Fitting an antibody to a bacterial DUF6894 protein

How does an antibody grip a surface that is greasy in one place and charged right beside it? This site, on a DUF6894 domain-containing protein from Bradyrhizobium, combines a helix bearing leucines and methionine, strands bearing aromatic rings, and loops with charged side chains and exposed backbone. A binder has to cover the nonpolar parts without stranding polar groups away from water.

The target sequence: MSRFFFDLFFDRYVVLDPGGMLFEYPTSAAAAADELARHLLLMRSELRNSGSWIRVRDERRREVYRSSIDPDAAGGSTT

The starting antibody Fv, heavy and light variable domains: VH: QVQLVQSGAEVKKPGSSVKVSCKASGGSISNYAVGWVRQAPGQGLEWMGVIVPAFDLTDYPQRFQGRVTITADESTATAYMELRSLRSDDTAVYYCARGRDGEIFSLYFAYWGQGTLVTVSS VL: DIQMTQSPSSLSASVGDRVTITCRASDMIFHFLNWYQHKPGEAPKLLIYSADILETGVPSRFSGSGSGTDFTLTINNLQPEDFATYYCQQDFGLLASFGGGTKVEIK

Co-folded model of the target and the binder:
Amino acid sequence: MSRFFFDLFFDRYVVLDPGGMLFEYPTSAAAAADELARHLLLMRSELRNSGSWIRVRDERRREVYRSSIDPDAAGGSTT
Amino acid sequence: QVQLVQSGAEVKKPGSSVKVSCKASGGSISNYAVGWVRQAPGQGLEWMGVIVPAFDLTDYPQRFQGRVTITADESTATAYMELRSLRSDDTAVYYCARGRDGEIFSLYFAYWGQGTLVTVSS
Amino acid sequence: DIQMTQSPSSLSASVGDRVTITCRASDMIFHFLNWYQHKPGEAPKLLIYSADILETGVPSRFSGSGSGTDFTLTINNLQPEDFATYYCQQDFGLLASFGGGTKVEIK
Repeated sequence: MSRFFFDLFFDRYVVLDPGGMLFEYPTSAAAAADELARHLLLMRSELRNSGSWIRVRDERRREVYRSSIDPDAAGGSTT
Repeated sequence: QVQLVQSGAEVKKPGSSVKVSCKASGGSISNYAVGWVRQAPGQGLEWMGVIVPAFDLTDYPQRFQGRVTITADESTATAYMELRSLRSDDTAVYYCARGRDGEIFSLYFAYWGQGTLVTVSS
Repeated sequence: DIQMTQSPSSLSASVGDRVTITCRASDMIFHFLNWYQHKPGEAPKLLIYSADILETGVPSRFSGSGSGTDFTLTINNLQPEDFATYYCQQDFGLLASFGGGTKVEIK
């Protein structure tokens, strides 16, 4: 079990996840990031076509996964 | 540590506006979320909105859209909340709040102002 | 907007008791849930953030748990200073809303 953090990047902003969630495997954290991204898009329409994403960090502060919030608009790359 | 000091109590008539100030003493507001929360008598805490001054970001819940404006003056480390078209049910204690040191863009609040009573009566 | 439902709205307890307060979100908020203590004449006090992280200076008899939509605040060995109203607050997606509060009263 290790803790993974789900940071939101949208527009010029970063919202850091202060507490994270526990997962046994990094692939479970990646799946959770995809679910989180989907829920955010449904909840905040301004994220549509915004090039936003969720960064998954591990306990060593390394990015281990990235999930696009609007994959159709993102075309597979955001910054 | 940082202290949030709010302006004093106000008595207002229906239809008017109120502007409450919130000054960060011993700290900054520029890269922090400064939120506003109120509590009407006998009621729970109610979210009113947020500003993050360095990003010129504001956000308001739908029930306050069009009636509330939150602003900031970074040079004086002061945030302001203006509520317009006041009604008697806007009588409440109004609080400002700021995130922890080292937490950028967080809407969980470690620092709170002392509260400002706004009374709306004819 | 995400609605937060707290239960119970009030409870009576004695010093030394264990109390449990629940909070339910109307939609998925993951772990983005905070708890506050509020006493009359004082500003709210942050107890727990990110569902289960204890704020600095808060006694370890307070704990939080849950994720997704269902969350719990537990106070073990209730002390006289713990009689207060407790609020959950979600902050998912730069949105915030509070639960209705739970008043913990002396029995």

Nothing here is measured at the bench: every structure and outcome is a computed prediction. Residues are numbered sequentially along each chain, not by an antibody scheme, and binder residues are marked heavy or light. Each mutant is compared with the parent sequence, meaning the best design up to that point.

Will lysine in place of light Tyr49 let the binder engage the target more strongly? Prediction: no, far less strongly. This framework tyrosine rests against Pro18 in a target loop, and with lysine the complex has no reliable modelled arrangement. A flat ring is a natural partner for proline, and a flexible, charged chain is probably a poor substitute.

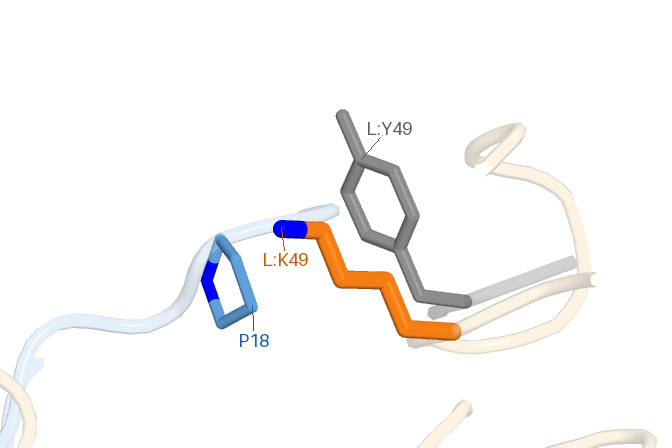
Lysine in place of light Tyr49 near target Pro18, with the old side chain in gray, the new one in orange and the target in blue. Each close-up shows one of several predicted models, with close polar atoms joined by dashes; the discussion ignores those that don't recur across predictions.

Does a mutant with methionine in place of heavy Phe105, phenylalanine in place of light Tyr49 and threonine in place of light Leu94 make the association less stable? Prediction: yes, less stable. In CDR-H3, Phe105 covers target Tyr13, Val14 and Val15, whereas methionine finds no lasting contact. Light Phe49 still meets Pro18, but light Thr94 touches Arg44 instead of Val15. Heavy Asn31 gains a hydrogen bond to Tyr13, while Arg44 loses its salt bridge to heavy Asp59 and its hydrogen bond to light Gly93. Uncovering the strand and loosening Arg44 could both contribute.

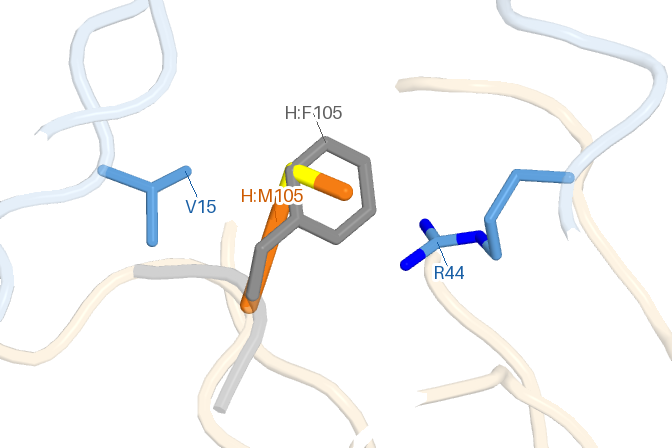
Methionine in place of heavy Phe105, with target Val15 and Arg44 and the old binder laid onto the new pose.

Would we improve our hit with phenylalanine in place of heavy Ile104, isoleucine in place of light Phe30 and proline in place of light Ser50? Prediction: no, a major setback. In the parent, heavy Ile104 only grazes target Leu16, light Phe30 lies on helix residues Glu35, Leu36 and His39, and light Ser50 hydrogen-bonds to the Gly19 backbone. The mutant cannot be placed with confidence. Proline has no hydroxyl and isoleucine no ring, but the three effects cannot be separated.

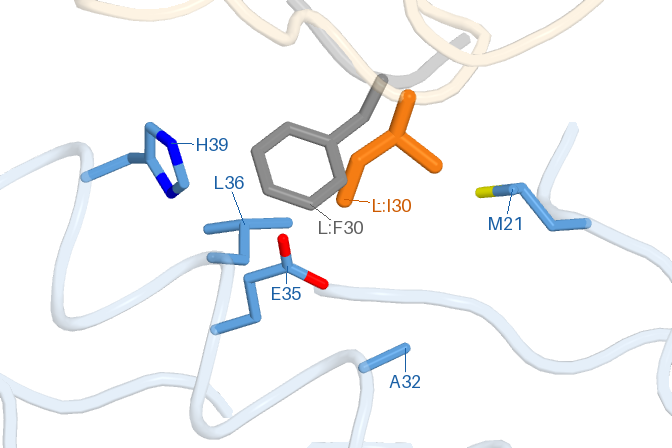
Isoleucine in place of light Phe30, laid onto the earlier pose near target Glu35, Leu36 and His39.

Will threonine in place of light Met28 and tyrosine in place of light Ser50 strengthen engagement? Prediction: no, it is far weaker. Met28 in CDR-L1 leans on target His39, and Ser50 in CDR-L2 sits against Gly19. No trustworthy pose emerges after the swaps. Tyrosine may be too large for such a close approach to backbone, though the shorter threonine could also matter.

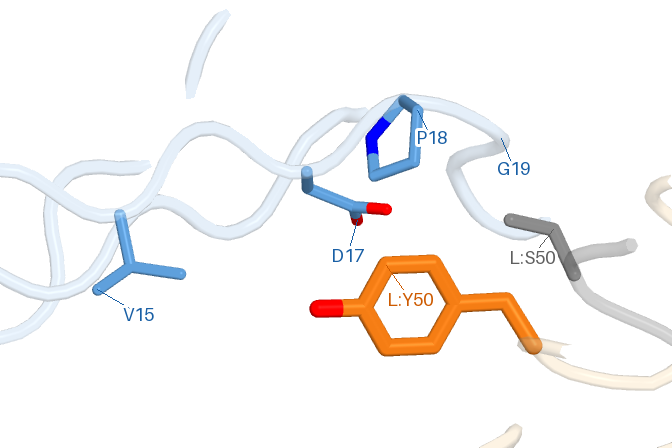
Tyrosine in place of light Ser50, beside target Asp17, Pro18 and Gly19.

Does glutamate in place of light Gly93 destabilize the association? Prediction: yes, severely. This CDR-L3 glycine hydrogen-bonds through its backbone to target Arg44, and the mutant has no dependable pose. An acid beside an arginine sounds attractive, but Leu40 and Met43 are also nearby, and a charge may be costly in those oily surroundings.

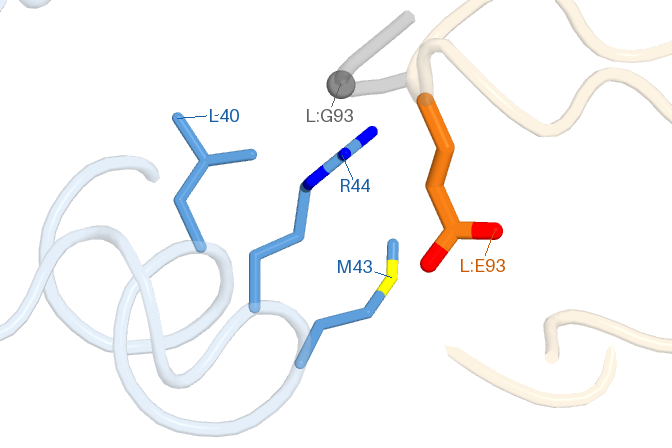
Glutamate in place of light Gly93, laid onto the earlier pose near target Leu40, Met43 and Arg44.

Would tyrosine in place of heavy Leu57, leucine in place of heavy Phe105 and methionine in place of light Phe30 improve our hit? Prediction: no, a setback. Heavy 57 trades contact with target Tyr13 for a hydrogen bond to Arg44. Heavy Leu105 keeps Tyr13 and Val15 but drops Val14. Light Met30 keeps Leu36 and reaches Phe6 and Met21, leaving Glu35 and His39. The new contacts apparently do not repay the lost ones, though no single swap can be blamed.

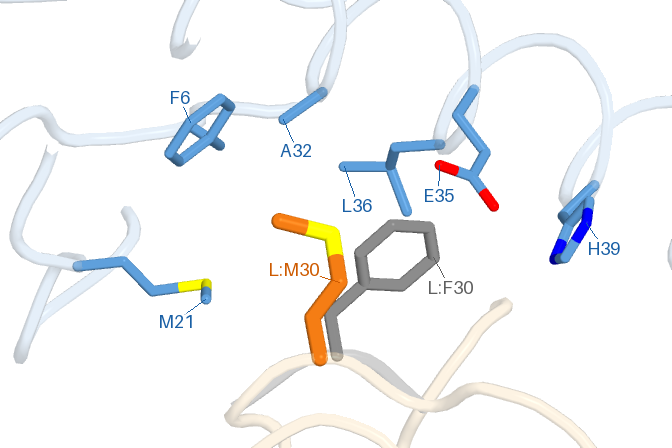
Methionine in place of light Phe30, among target Phe6, Met21, Glu35, Leu36 and His39.

Will leucine in place of heavy Thr58 and isoleucine in place of light Leu95 make the binder engage more strongly? Prediction: yes, more strongly. Heavy 58 has no consistent target contact before or after. Light 95, which brushed target Arg44, now brushes Met43 too. Such faint contacts do not explain the gain. Both swaps enter the parent sequence.

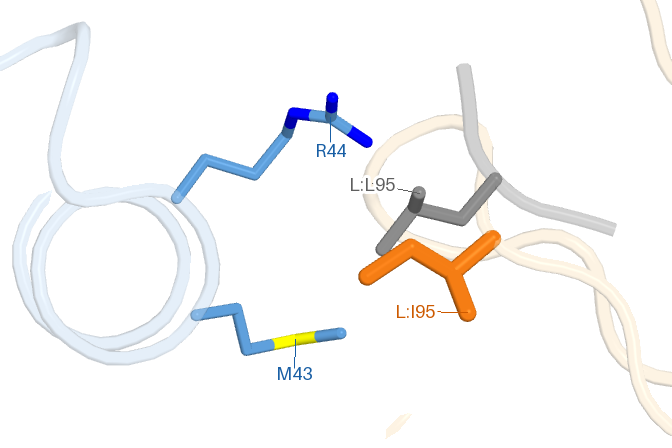
Isoleucine in place of light Leu95, near target Met43 and Arg44.

Does serine in place of heavy Ile104 make the association less stable? Prediction: no, it becomes more stable. Isoleucine has no steady partner in the parent, while serine hydrogen-bonds to the backbone of target Leu16. Heavy Ser106 now bonds to that backbone as well. A small hydroxyl seems to suit this exposed loop, which offers polar atoms that a hydrocarbon cannot satisfy. Ser104 is carried forward.

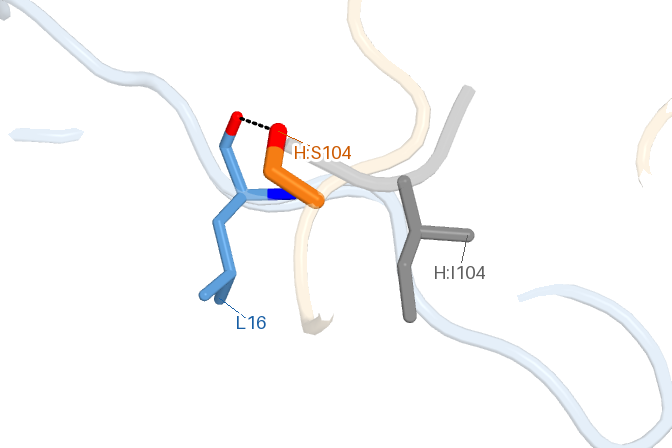
Serine in place of heavy Ile104, beside target Leu16.

Would our hit improve with leucine in place of heavy Ser106 and histidines in place of light Met28 and light Asp52? Prediction: no, a large setback. Heavy Leu106 keeps target Pro18 and adds Val15, but gives up the hydrogen bond to Leu16. Light His28 scarcely reaches His39, and light His52 touches Gly19 where aspartate formed a salt bridge with Arg3. The rest of CDR-L1 shifts, gaining contacts along Gly19 to Met21 while losing others with Phe6, Asp17 and His39. Losing two polar anchors plausibly accounts for part of the decline.

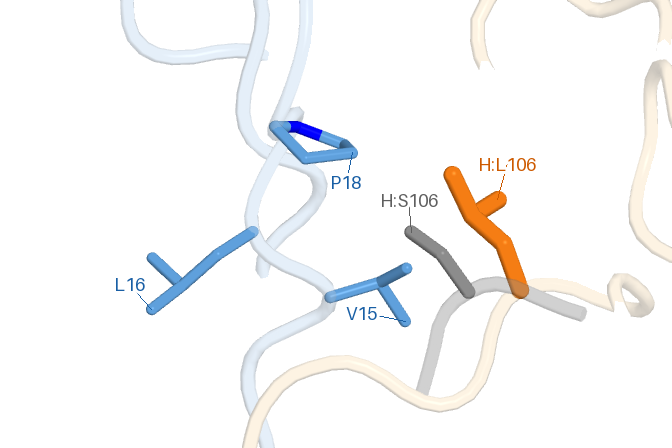
Leucine in place of heavy Ser106, with target Val15, Leu16 and Pro18.

Will glutamate in place of heavy Phe55 strengthen engagement? Prediction: no, it weakens. This CDR-H2 ring lies against target Arg12 and Tyr13. Glutamate retains Tyr13 and makes a backbone hydrogen bond to Arg12, but no salt bridge, and light His31 loses touch with Phe6. In this setting, the swap seems to surrender aromatic surface without pairing its charge.

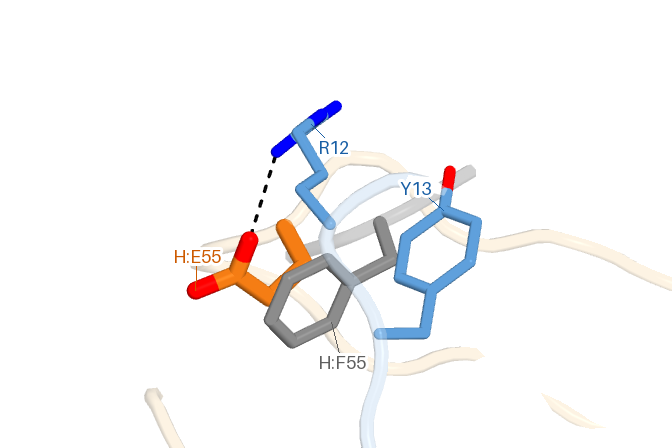
Glutamate in place of heavy Phe55, next to target Arg12 and Tyr13.

Is the association less stable with tryptophan in place of heavy Phe55, isoleucine in place of light Asp27 and tyrosine in place of light Phe92? Prediction: yes, much less stable. In the parent, light Asp27 just skims target His39, while light Phe92 nestles among Leu36, His39, Leu40 and Met43. The mutant yields no convincing pose. A hydroxyl may be unwelcome on that greasy helix face, but the bulkier ring near Arg12 or the lost acid could equally contribute.

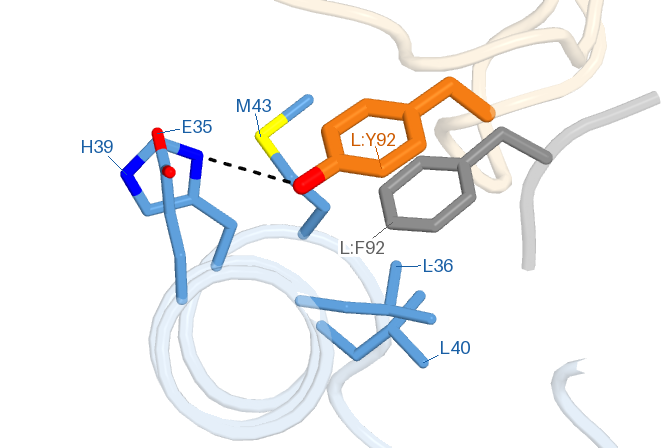
Tyrosine in place of light Phe92, facing target Leu36, His39, Leu40 and Met43.

Would tryptophan in place of light His31 and isoleucine in place of light Ser50 give us a better hit? Prediction: no, a severe setback. His31 hydrogen-bonds to target Asp17 and fits against Phe6, Gly20 and Met21, while Ser50 bonds to Gly19. The mutant's position on the target is uncertain. Both swaps add bulk along the same loop, so crowding is a reasonable guess.

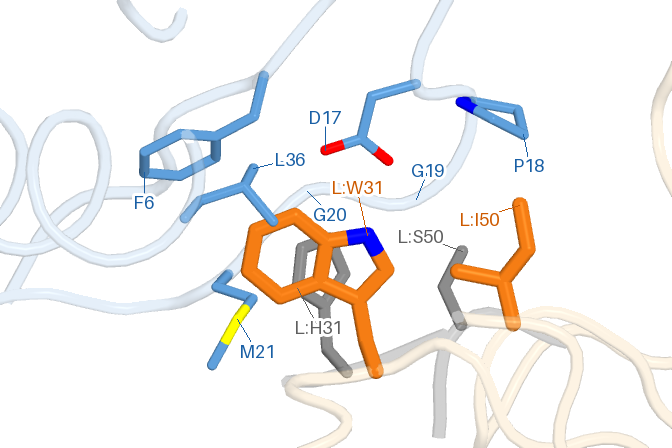
Tryptophan in place of light His31 and isoleucine in place of light Ser50, along target Asp17 to Met21.

Will the binder engage more strongly with isoleucine in place of heavy Val34 and leucines in place of light Phe92 and light Ile95? Prediction: no, less strongly. Heavy 34 stays out of steady contact. Light Leu92 keeps target Leu36, Leu40 and Met43 but misses His39, and light Leu95 no longer grazes Met43. Heavy Leu57 and light Leu94 pick up Tyr13, but contacts with Val15 and Phe6 go, as does the bond from light Gly93 to Arg44. Thinner coverage of the helix may be part of the cost.

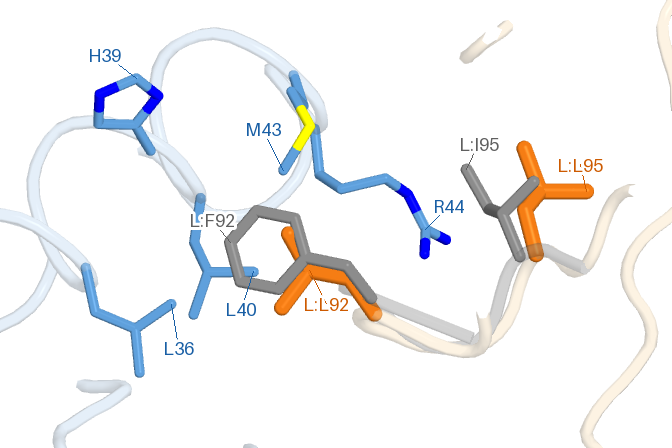
Leucines in place of light Phe92 and Ile95, near target Leu36, His39, Leu40, Met43 and Arg44.

Does the association become less stable with glutamate in place of heavy Phe55, leucine in place of heavy Phe105 and phenylalanine in place of light Gly93? Prediction: no, it becomes more stable. Light Phe93 preserves the backbone bond to target Arg44 and packs against Leu8, Phe10, Val15, Leu40, Arg44 and Leu47. Heavy Leu105 keeps Tyr13, exchanges Val15 for Phe10 and forms a backbone-to-backbone hydrogen bond with Val14. Heavy Glu55 now makes a salt bridge with Arg12, and light Asp27 gains a hydrogen bond to His39.

Filling the nonpolar hollow between strands and helix is an appealing explanation, and suggests that glutamate's trouble at light 93 is charge rather than size. Still, phenylalanine is never tested alone, and both heavy swaps appear earlier in weaker mutants, so context seems to matter. All three join the parent sequence.

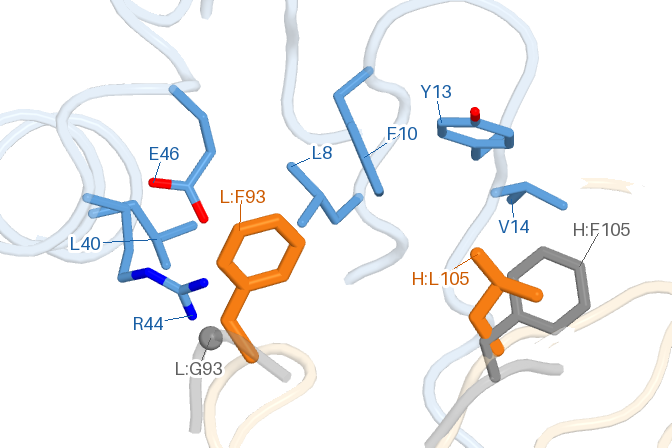
Phenylalanine in place of light Gly93 and leucine in place of heavy Phe105, with target Leu8, Phe10, Tyr13, Val14, Leu40 and Arg44.

Would valine in place of light Phe32 improve our hit? Prediction: no, a setback. The ring spans target Asp17 and Leu36, linking loop and helix. Valine holds neither, presumably because it is too short, and the hydrogen bond from light Asp27 to His39 disappears too.

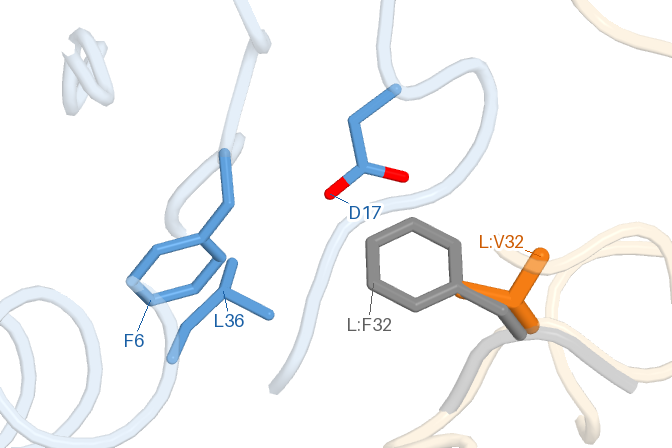
Valine in place of light Phe32, near target Phe6, Asp17 and Leu36.

Will leucine in place of heavy Glu55 let the binder engage more strongly? Prediction: no, less strongly. Leucine still touches target Tyr13, but the salt bridge with Arg12 gives way to a backbone hydrogen bond. Taken with the earlier glutamate mutant, this suggests the acid pays off only when it actually pairs with the arginine.

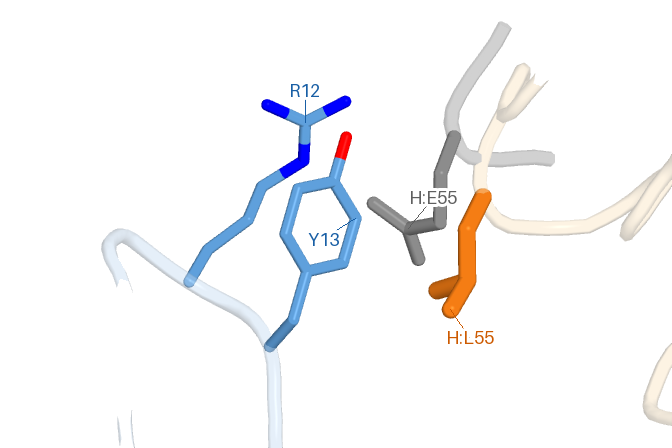
Leucine in place of heavy Glu55, beside target Arg12 and Tyr13.

Does serine in place of light His31 make the association less stable? Prediction: yes, far less stable. Histidine hydrogen-bonds to target Asp17 while pressing on Gly20 and Met21, and with serine no reliable pose is found. Serine can also donate a hydrogen bond, but probably lacks the reach and surface to do both jobs.

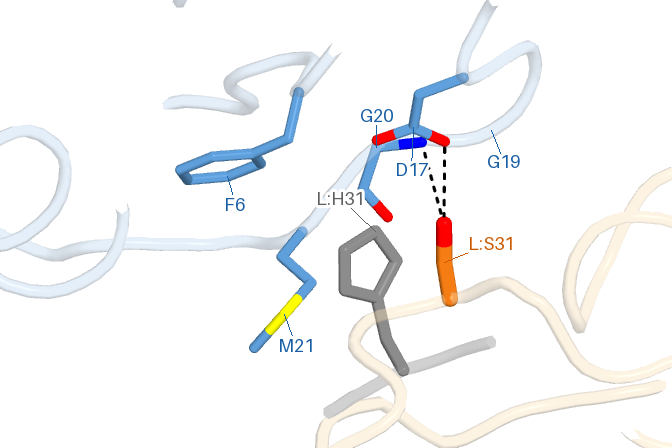
Serine in place of light His31, near target Asp17, Gly20 and Met21.

The best design overall carries heavy Glu55, Leu58, Ser104 and Leu105 with light Phe93 and Ile95. It is predicted to bind far better than the starting antibody, with a confidently modelled interface.

Its sequence: VH: QVQLVQSGAEVKKPGSSVKVSCKASGGSISNYAVGWVRQAPGQGLEWMGVIVPAEDLLDYPQRFQGRVTITADESTATAYMELRSLRSDDTAVYYCARGRDGESLSLYFAYWGQGTLVTVSS VL: DIQMTQSPSSLSASVGDRVTITCRASDMIFHFLNWYQHKPGEAPKLLIYSADILETGVPSRFSGSGSGTDFTLTINNLQPEDFATYYCQQDFFLIASFGGGTKVEIK

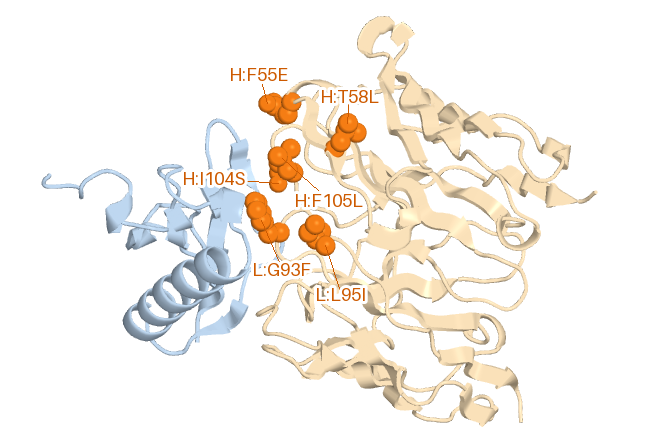
The final complex, with the target in pale blue, the binder in pale orange and side chains that differ from the start as orange spheres.

So what does this target want? The predictions favor aromatic coverage of its nonpolar core: light Phe30 and Phe92 on the helix around Leu36 and His39, light Phe32 between Leu36 and Asp17, and light Phe93 in the hollow lined by Leu8, Phe10, Val15, Leu40 and Leu47. Heavy Leu57 and Leu105 cover Tyr13 on the strand.

Along the target loop from Leu16 to Gly20, they favor closely fitted partners: serines at heavy 104, heavy 106 and light 50 for backbone hydrogen bonds, light His31 for Asp17, and a ring at light 49 for Pro18. Acids at light 52 and heavy 55 suit Arg3 and Arg12, provided the salt bridges form.

The clearest things to avoid, each predicted from a single swap, are lysine at light 49, glutamate at light 93, and shrinking light His31 or Phe32. Replacing light Ser50 with something bulkier or trading away light Phe30 or Phe92 also looks unfavorable, though that evidence comes only from combined swaps.